# Fitting a Minibinder to Ribosome-Binding Factor A

The starting design, a helical minibinder of 77 residues, has no well-defined position on its target, ribosome-binding factor A from Bacteroidota. All structures here are modeled, so every effect on binding is a prediction, not a measurement.

Target sequence: METKRQQKVARLLQKELAEIFQNETHLTSNQDLITVTQVNISKDLSVVRVFLSIFSTKDKMLTLNLINDKKKEIRFKLGQRIKNQLRAVPELIFYLDDTLDHLENIDNLLKK

Starting binder: SIMEIFLNNVRSLARMPAKTALEVLKRVFFAKMKAEQAQLVAKEGDKEDKRIFKEIQRTVKRMEKRLARAIEREARQ

Predicted starting complex, target first:
Amino acid sequence: METKRQQKVARLLQKELAEIFQNETHLTSNQDLITVTQVNISKDLSVVRVFLSIFSTKDKMLTLNLINDKKKEIRFKLGQRIKNQLRAVPELIFYLDDTLDHLENIDNLLKK
Amino acid sequence: SIMEIFLNNVRSLARMPAKTALEVLKRVFFAKMKAEQAQLVAKEGDKEDKRIFKEIQRTVKRMEKRLARAIEREARQ
């Protein structure tokens, strides 16, 4: 159950994180496309869970690992973008959104 | 601008060669997720941002037509 403040902050963070991933090509390979599909923030606004759909010709787990390696840099950039809107920058936790993998599993079941 | 980057991403997905309807479906779904992300930005954007968002929507529509053709082609086998 999210309050209106949690919802507003989640939308802000989703937008700002989307822009960070799109502007900062060095965070991943140039061949990876990353979409922030969902953002969940804790009630005290201290932790944000960020769900990423990764379209890659390579290993998306490798891409997630690269993103996690740069978590401090991503959090710093987020802080710069939101400094006038939040007093503290939340800690970031990244998850894969596996919706595309579910589509493949469904297709395989239908072919059988 | 960020909206132009979103459009380039969707156009890149649209230009990729695809062998199967499943490959096209995955790209359509990813492009729709990107379009939702672009919508969040465009809601607070200027006229140019909104114009670019409409182009993103048109590109996704073209990808959906390609999906329909790919499905029909596989059904004829």
């Amino acid at each position: 159950m999210e309050t209106k403040r949690q919802q507003k902050v989640a939308r802000l963070l989703q937008k700002e994180l989307a822009e960070i991933f799109q502007n900062e090509t060095h965070l991943t390979s140039n061949q990876d496309l990353i979409t922030v599909t969902q953002v969940n923030i804790s009630k005290d606004l201290s932790v944000v869970r960020v769900f990423l759909s990764i379209f890659s010709t390579k290993d998306k787990m490798l891409t997630l690992n690269l993103i996690n390696d740069k978590k401090k840099e991503i959090r710093f950039k987020l802080g710069q973008r939101i400094k006038n809107q939040l007093r503290a920058v939340p800690e970031l936790i990244f998850y894969l959104d596996d919706t595309l993998d579910h589509l493949e599993n469904i297709d395989n079941l239908l072919k059988k | 601008s960020i909206m132009e980057i979103f459009l380039n991403n969707v156009r890149s997905l649209a230009r990729m060669p695809a062998k199967t309807a499943l490959e096209v479906l995955k790209r359509v779904f990813f492009a729709k997720m990107k379009a939702e992300q672009a919508q969040l930005v465009a809601k607070e954007g200027d006229k140019e941002d909104k114009r670019i968002f409409k182009e993103i929507q048109r590109t996704v529509k073209r990808m959906e037509k390609r999906l329909a053709r790919a499905i029909e082609r596989e059904a004829r086998q």

Each step makes substitutions in the binder and is compared with the best design so far.

## The middle of helix 2

What does F30E+K34L do, trading a ring for an acid and a lysine for a leucine? The variant ranks lower than the start. Neither design docks reliably, so the old and new residues have no dependable contacts to explain why.

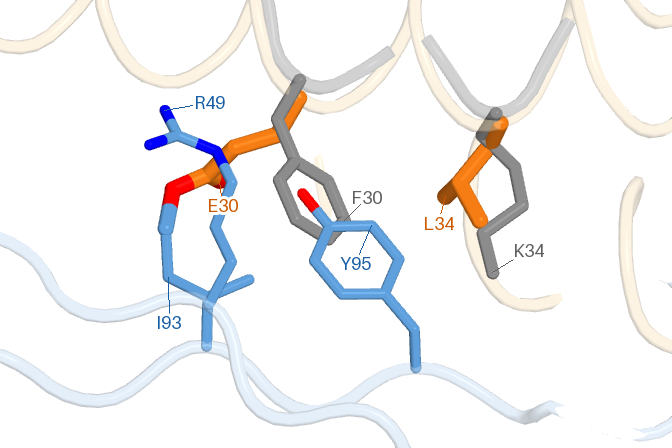
F30E+K34L near target Arg49, Ile93 and Tyr95 (blue), with old side chains gray, new ones orange and the old binder laid onto the new pose. Dashes in these pictures mark polar contacts in a single prediction; some don't hold up in repeat predictions, and the text doesn't count them.

How does F30S, a small polar replacement for the same ring, compare? It underperforms the start in silico, and the binder's position remains uncertain.

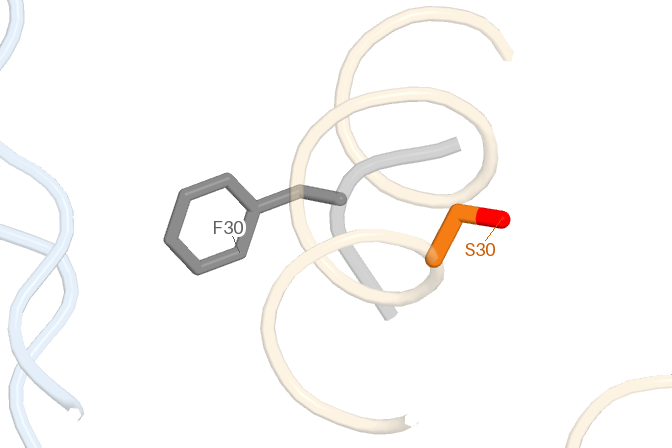
F30S, with the old binder overlaid on the new pose and no target residue near enough to draw.

What about V41Q, which puts a longer amide side chain in place of valine? Predicted affinity decreases, with no settled arrangement from which to read a cause.

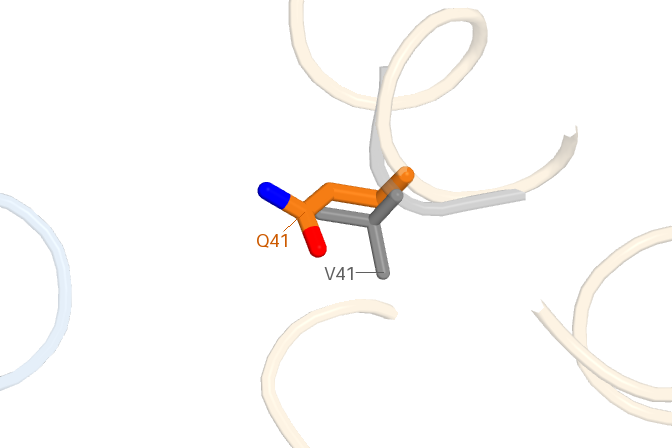
V41Q in the same kind of overlay, with no target residue in range.

What follows when M33S shortens a flexible, nonpolar side chain? The substitution is predicted to impair binding. Its surroundings are again too uncertain to interpret.

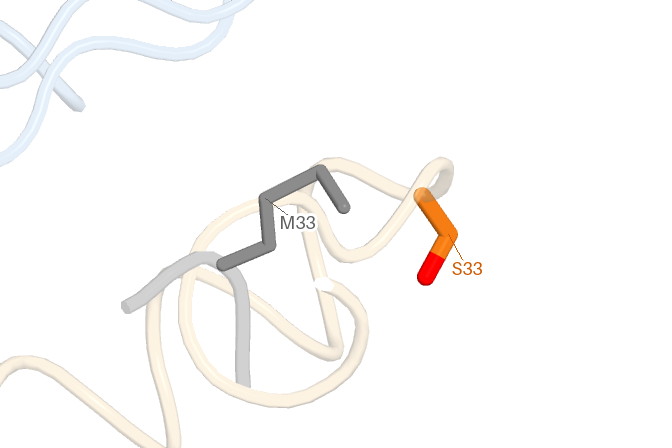
M33S, overlaid on the new pose with no target residue close by.

And K34R, which keeps the positive charge but spreads it over a broader group? This variant ranks lower and finds no definite site. The start remains the best design so far.

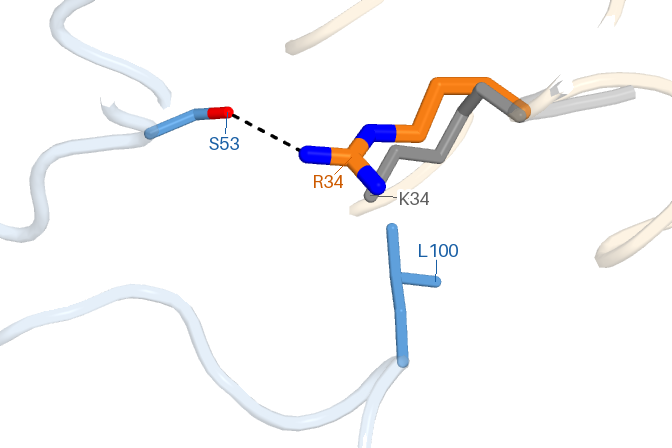
K34R, overlaid on the new pose beside target Ser53 and Leu100.

## Helix 1 and the face of helix 2

What happens when I5K+F6M replaces two helix 1 residues with no established partners? The design ranks far higher, and both substitutions carry forward. The binder now has a well-defined pose, in which Lys5 and Met6 rest against target Gln22 and Lys5 hydrogen-bonds to target Asn23. Flexible side chains may suit this polar helix better than bulky hydrophobic ones, though neither substitution can be credited alone.

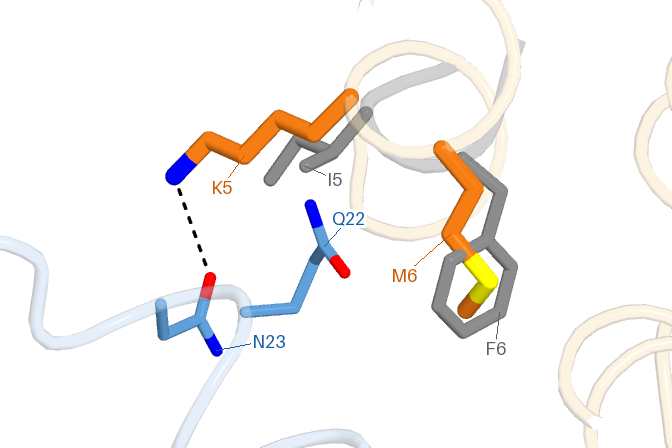
I5K+F6M with target Gln22 and Asn23.

How does F29K+F30H fare, given that Phe29 touches target Leu103 while Phe30 nestles among target Leu33, Ile34, Thr35, Ser53, Ile54, Phe55 and Leu100? It underperforms in silico. Lys29 meets Leu100, and His30 hydrogen-bonds to Ser53 but packs only with Phe55 and Leu100. Binder Leu25 gains target Leu109, while binder Leu22 loses target Asp107 and binder Lys26 loses its salt bridge to target Glu104. The new hydrogen bond probably cannot repay the lost nonpolar packing.

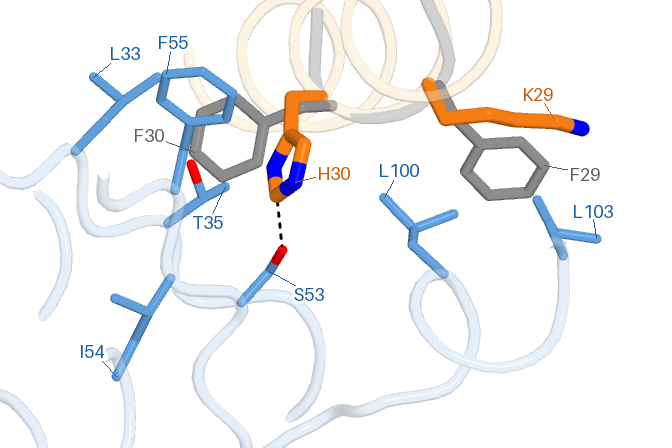
F29K+F30H among target residues including Ser53, Phe55, Leu100 and Leu103.

What comes of K34S, where Lys34 hydrogen-bonds to target Gln22, Thr35 and the backbone of Ile34? Predicted affinity decreases sharply, and the binder can no longer be placed reliably. Serine can form hydrogen bonds too, but is probably too short to link these partners.

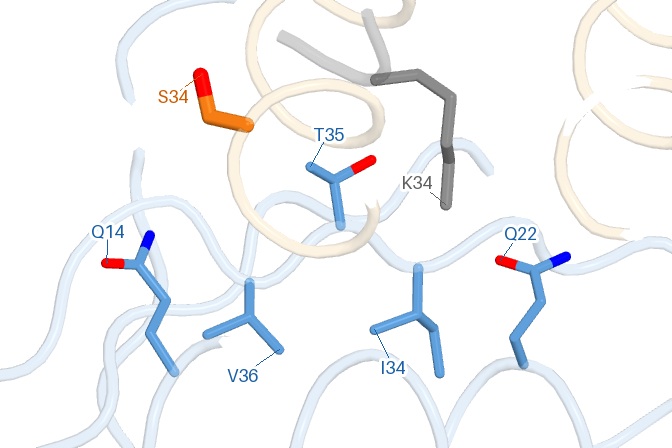
K34S laid onto the earlier pose, near target Gln22, Ile34 and Thr35.

What if L13A trims the helix 1 leucine that lies against target Leu33 and Phe55? The variant is expected to be a much weaker binder. Its pose becomes uncertain, suggesting that covering this hydrophobic patch helps hold the binder in place.

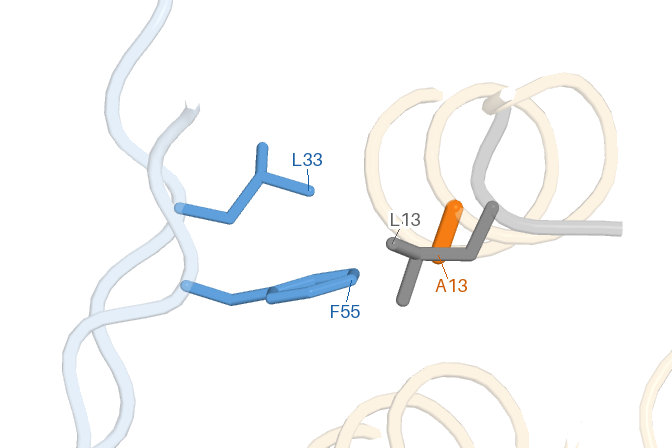
L13A with target Leu33 and Phe55.

How does V41K behave where valine only grazes target Lys15 and Glu19? It ranks far lower. Lys41 packs against Glu19 and forms a salt bridge with it, but binder Lys5 loses its hydrogen bond to target Asn23. That loss, or repulsion from Lys15, may outweigh the new charge pair.

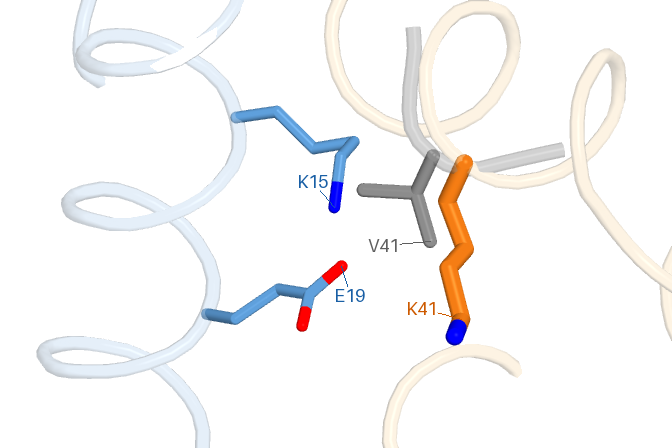
V41K with target Lys15 and Glu19.

What is the effect of I2V, at a helix 1 isoleucine touching target Glu19, Gln22 and Asn23? It is predicted to improve binding, and joins I5K+F6M in the best design so far. Val2 keeps Glu19 and Gln22 but gives up Asn23. A smaller hydrophobic group may sit more easily on this polar surface, though the contacts do not establish the reason.

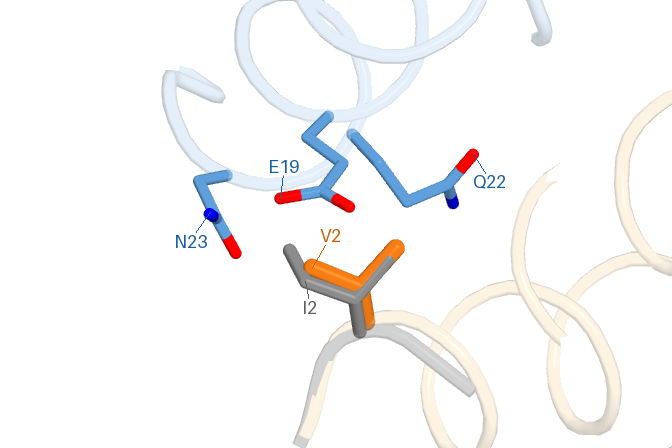
I2V with target Glu19, Gln22 and Asn23.

What does M6A do, shortening the methionine that leans on target Gln22? The variant underperforms by a wide margin in silico. Ala6 hardly reaches Gln22, and hydrogen bonds vanish from binder Lys5 to target Asn23 and from binder Lys34 to target Thr35. Binder Leu25 also leaves target Leu103, although binder Phe29 gains target Leu100. Methionine's reach may help seat both helices.

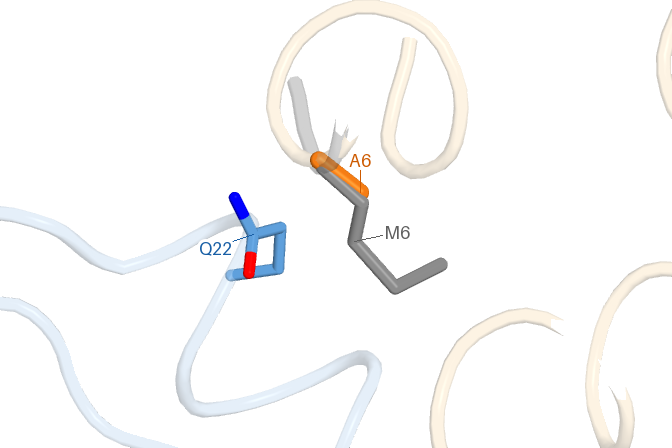
M6A with target Gln22.

## Around the target's strands and flanking helices

How does F30S compare now that Phe30 sits against target Leu33 through Thr35, Ser53 through Phe55, and Leu100? It is predicted to impair binding severely, and the defined pose is lost. Serine presumably leaves this largely hydrophobic site unfilled.

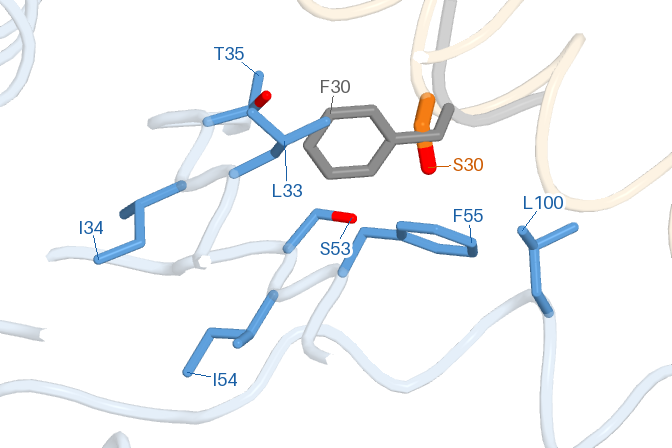
F30S among target residues including Leu33, Ile34, Phe55 and Leu100.

What about M16I in the binder's loop, where methionine contacts target Phe55? The design ranks lower. Ile16 only brushes the ring, so a shorter, branched side chain seems to lack the reach despite being hydrophobic.

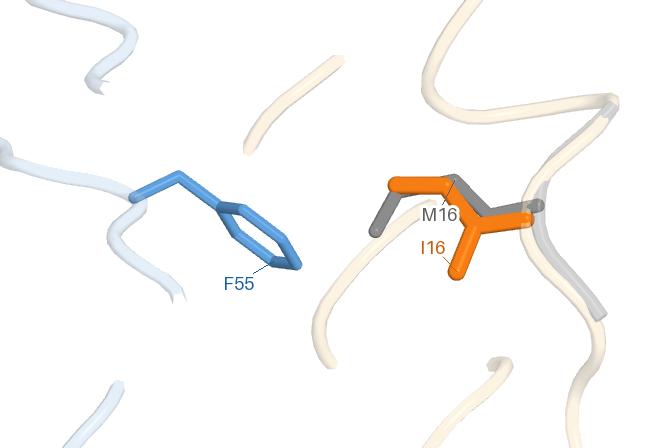
M16I with target Phe55.

What happens with V41A, given that Val41 now rests on target Glu19? Predicted affinity decreases greatly. Ala41 makes only marginal contact with target Lys15 and Glu19, while binder Phe29 picks up target Thr99 and Leu100. With glutamine and lysine also ranking lower, this position appears to prefer a compact nonpolar group larger than a methyl.

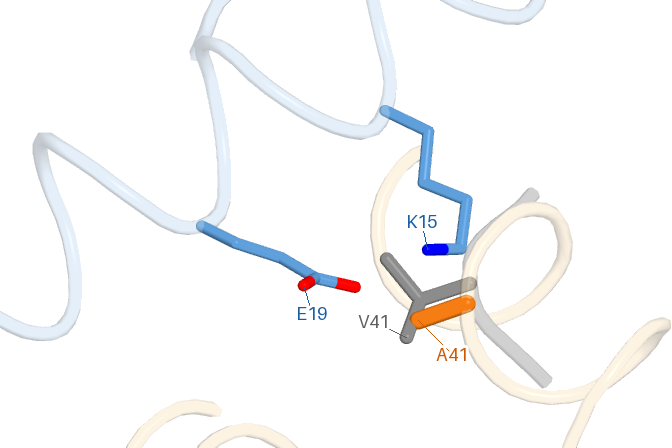
V41A with target Lys15 and Glu19.

How does Q37N fare, when Gln37 touches target Ala18 and Thr35 and hydrogen-bonds to the backbone of target Val36? It ranks about the same and is not carried forward. Asn37 keeps Ala18 and the hydrogen bond but loses Thr35. Elsewhere, binder Phe29 gains target Thr99 and binder Glu44 loses target Lys15. The amide may matter more here than the exact length.

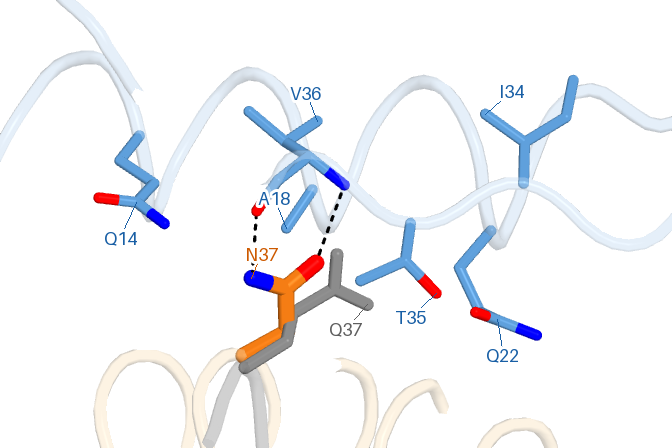
Q37N near target residues including Ala18, Thr35 and Val36.

What does F30T+Q37L do, replacing both the ring on the target's strands and the amide bonded to target Val36? The variant is expected to be a far weaker binder, and it has no reliable placement. Losing the ring could be enough, judging by F30S, but the share due to Leu37 cannot be separated.

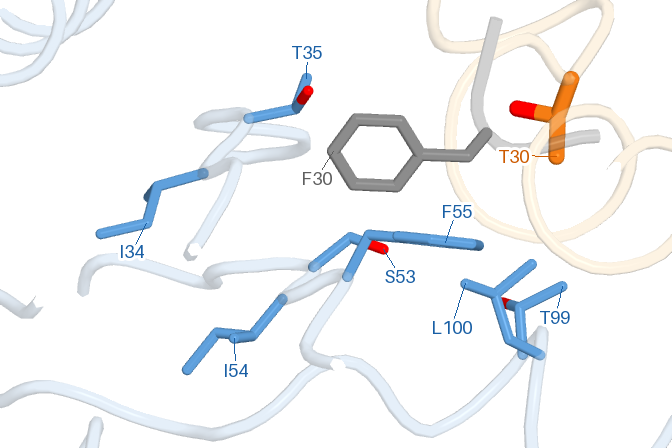
F30T+Q37L laid onto the earlier pose, near target Ile34, Thr35, Phe55 and Leu100.

What if K34I puts a hydrophobic group where lysine bonds to target Gln22, Thr35 and the Ile34 backbone? It underperforms in silico. The new isoleucine packs against Thr35 but makes none of those hydrogen bonds, which likely explains the drop. Binder Lys5 also trades its packing with Gln22 for a hydrogen bond to that residue's backbone.

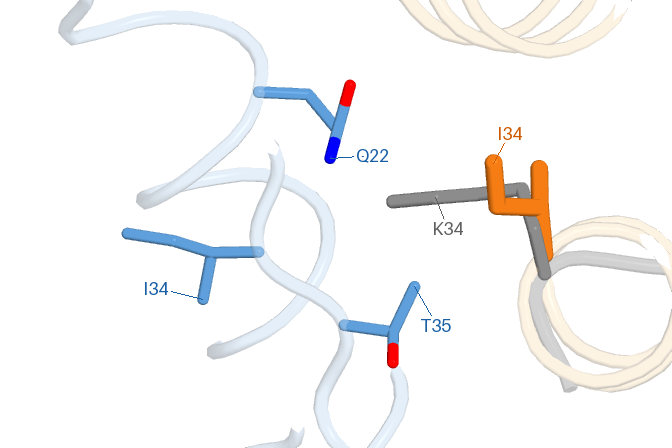
K34I with target Gln22, Ile34 and Thr35.

How does L22R+K34M compare, changing that same lysine along with the leucine lying against target Leu103 and Asp107? It ranks lower. Arg22 forms a salt bridge with Asp107 but leaves Leu103, and Met34 scarcely meets target Thr35. Binder Lys5, Leu25 and Phe30 lose packing with target Gln22, Leu103 and Thr35, respectively. The missing lysine hydrogen bonds probably contribute, though the two substitutions are not tested apart.

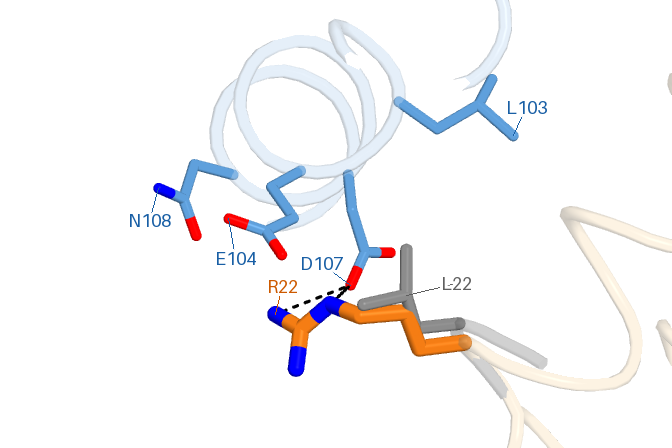
L22R with target Leu103, Glu104, Asp107 and Asn108.

## The whole interface

The best design overall carries I2V+I5K+F6M. It ranks far higher than the start and has a confidently predicted interface.

Final binder: SVMEKMLNNVRSLARMPAKTALEVLKRVFFAKMKAEQAQLVAKEGDKEDKRIFKEIQRTVKRMEKRLARAIEREARQ

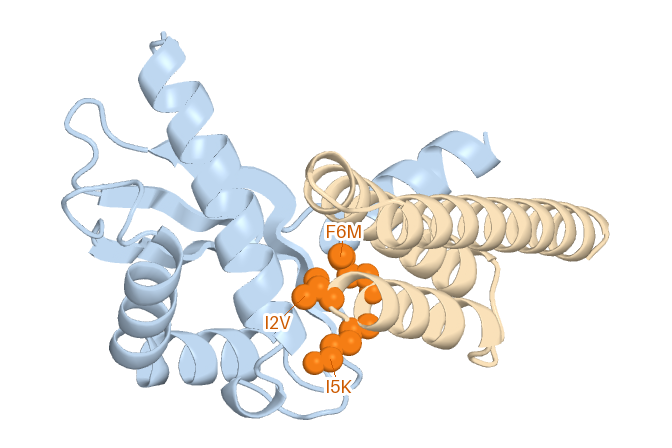
The final complex, with the target pale blue, the binder pale orange and the side chains changed by I2V+I5K+F6M as orange spheres.

The predictions favor hydrophobic cover for the target's strands: an aromatic Phe30 at the center, with Leu13 and the long Met16 reaching target Phe55. Binder Met33 lies alongside, and Leu22, Leu25 and Phe29 extend the packing to target Leu103, though their individual roles are less well tested.

Beside this patch, they favor polar side chains that can reach their hydrogen-bond partners, namely lysine at binder position 34 and an amide, glutamine or asparagine, at 37. Along the target helix bearing Glu19, Gln22 and Asn23, they favor compact valines at binder positions 2 and 41 and the flexible pair Lys5 and Met6.

They argue against shrinking binder positions 6, 13, 30, 34 or 41 to very small residues, making position 30 polar or making position 34 hydrophobic. They also discourage adding a salt bridge at the expense of existing packing and hydrogen bonds.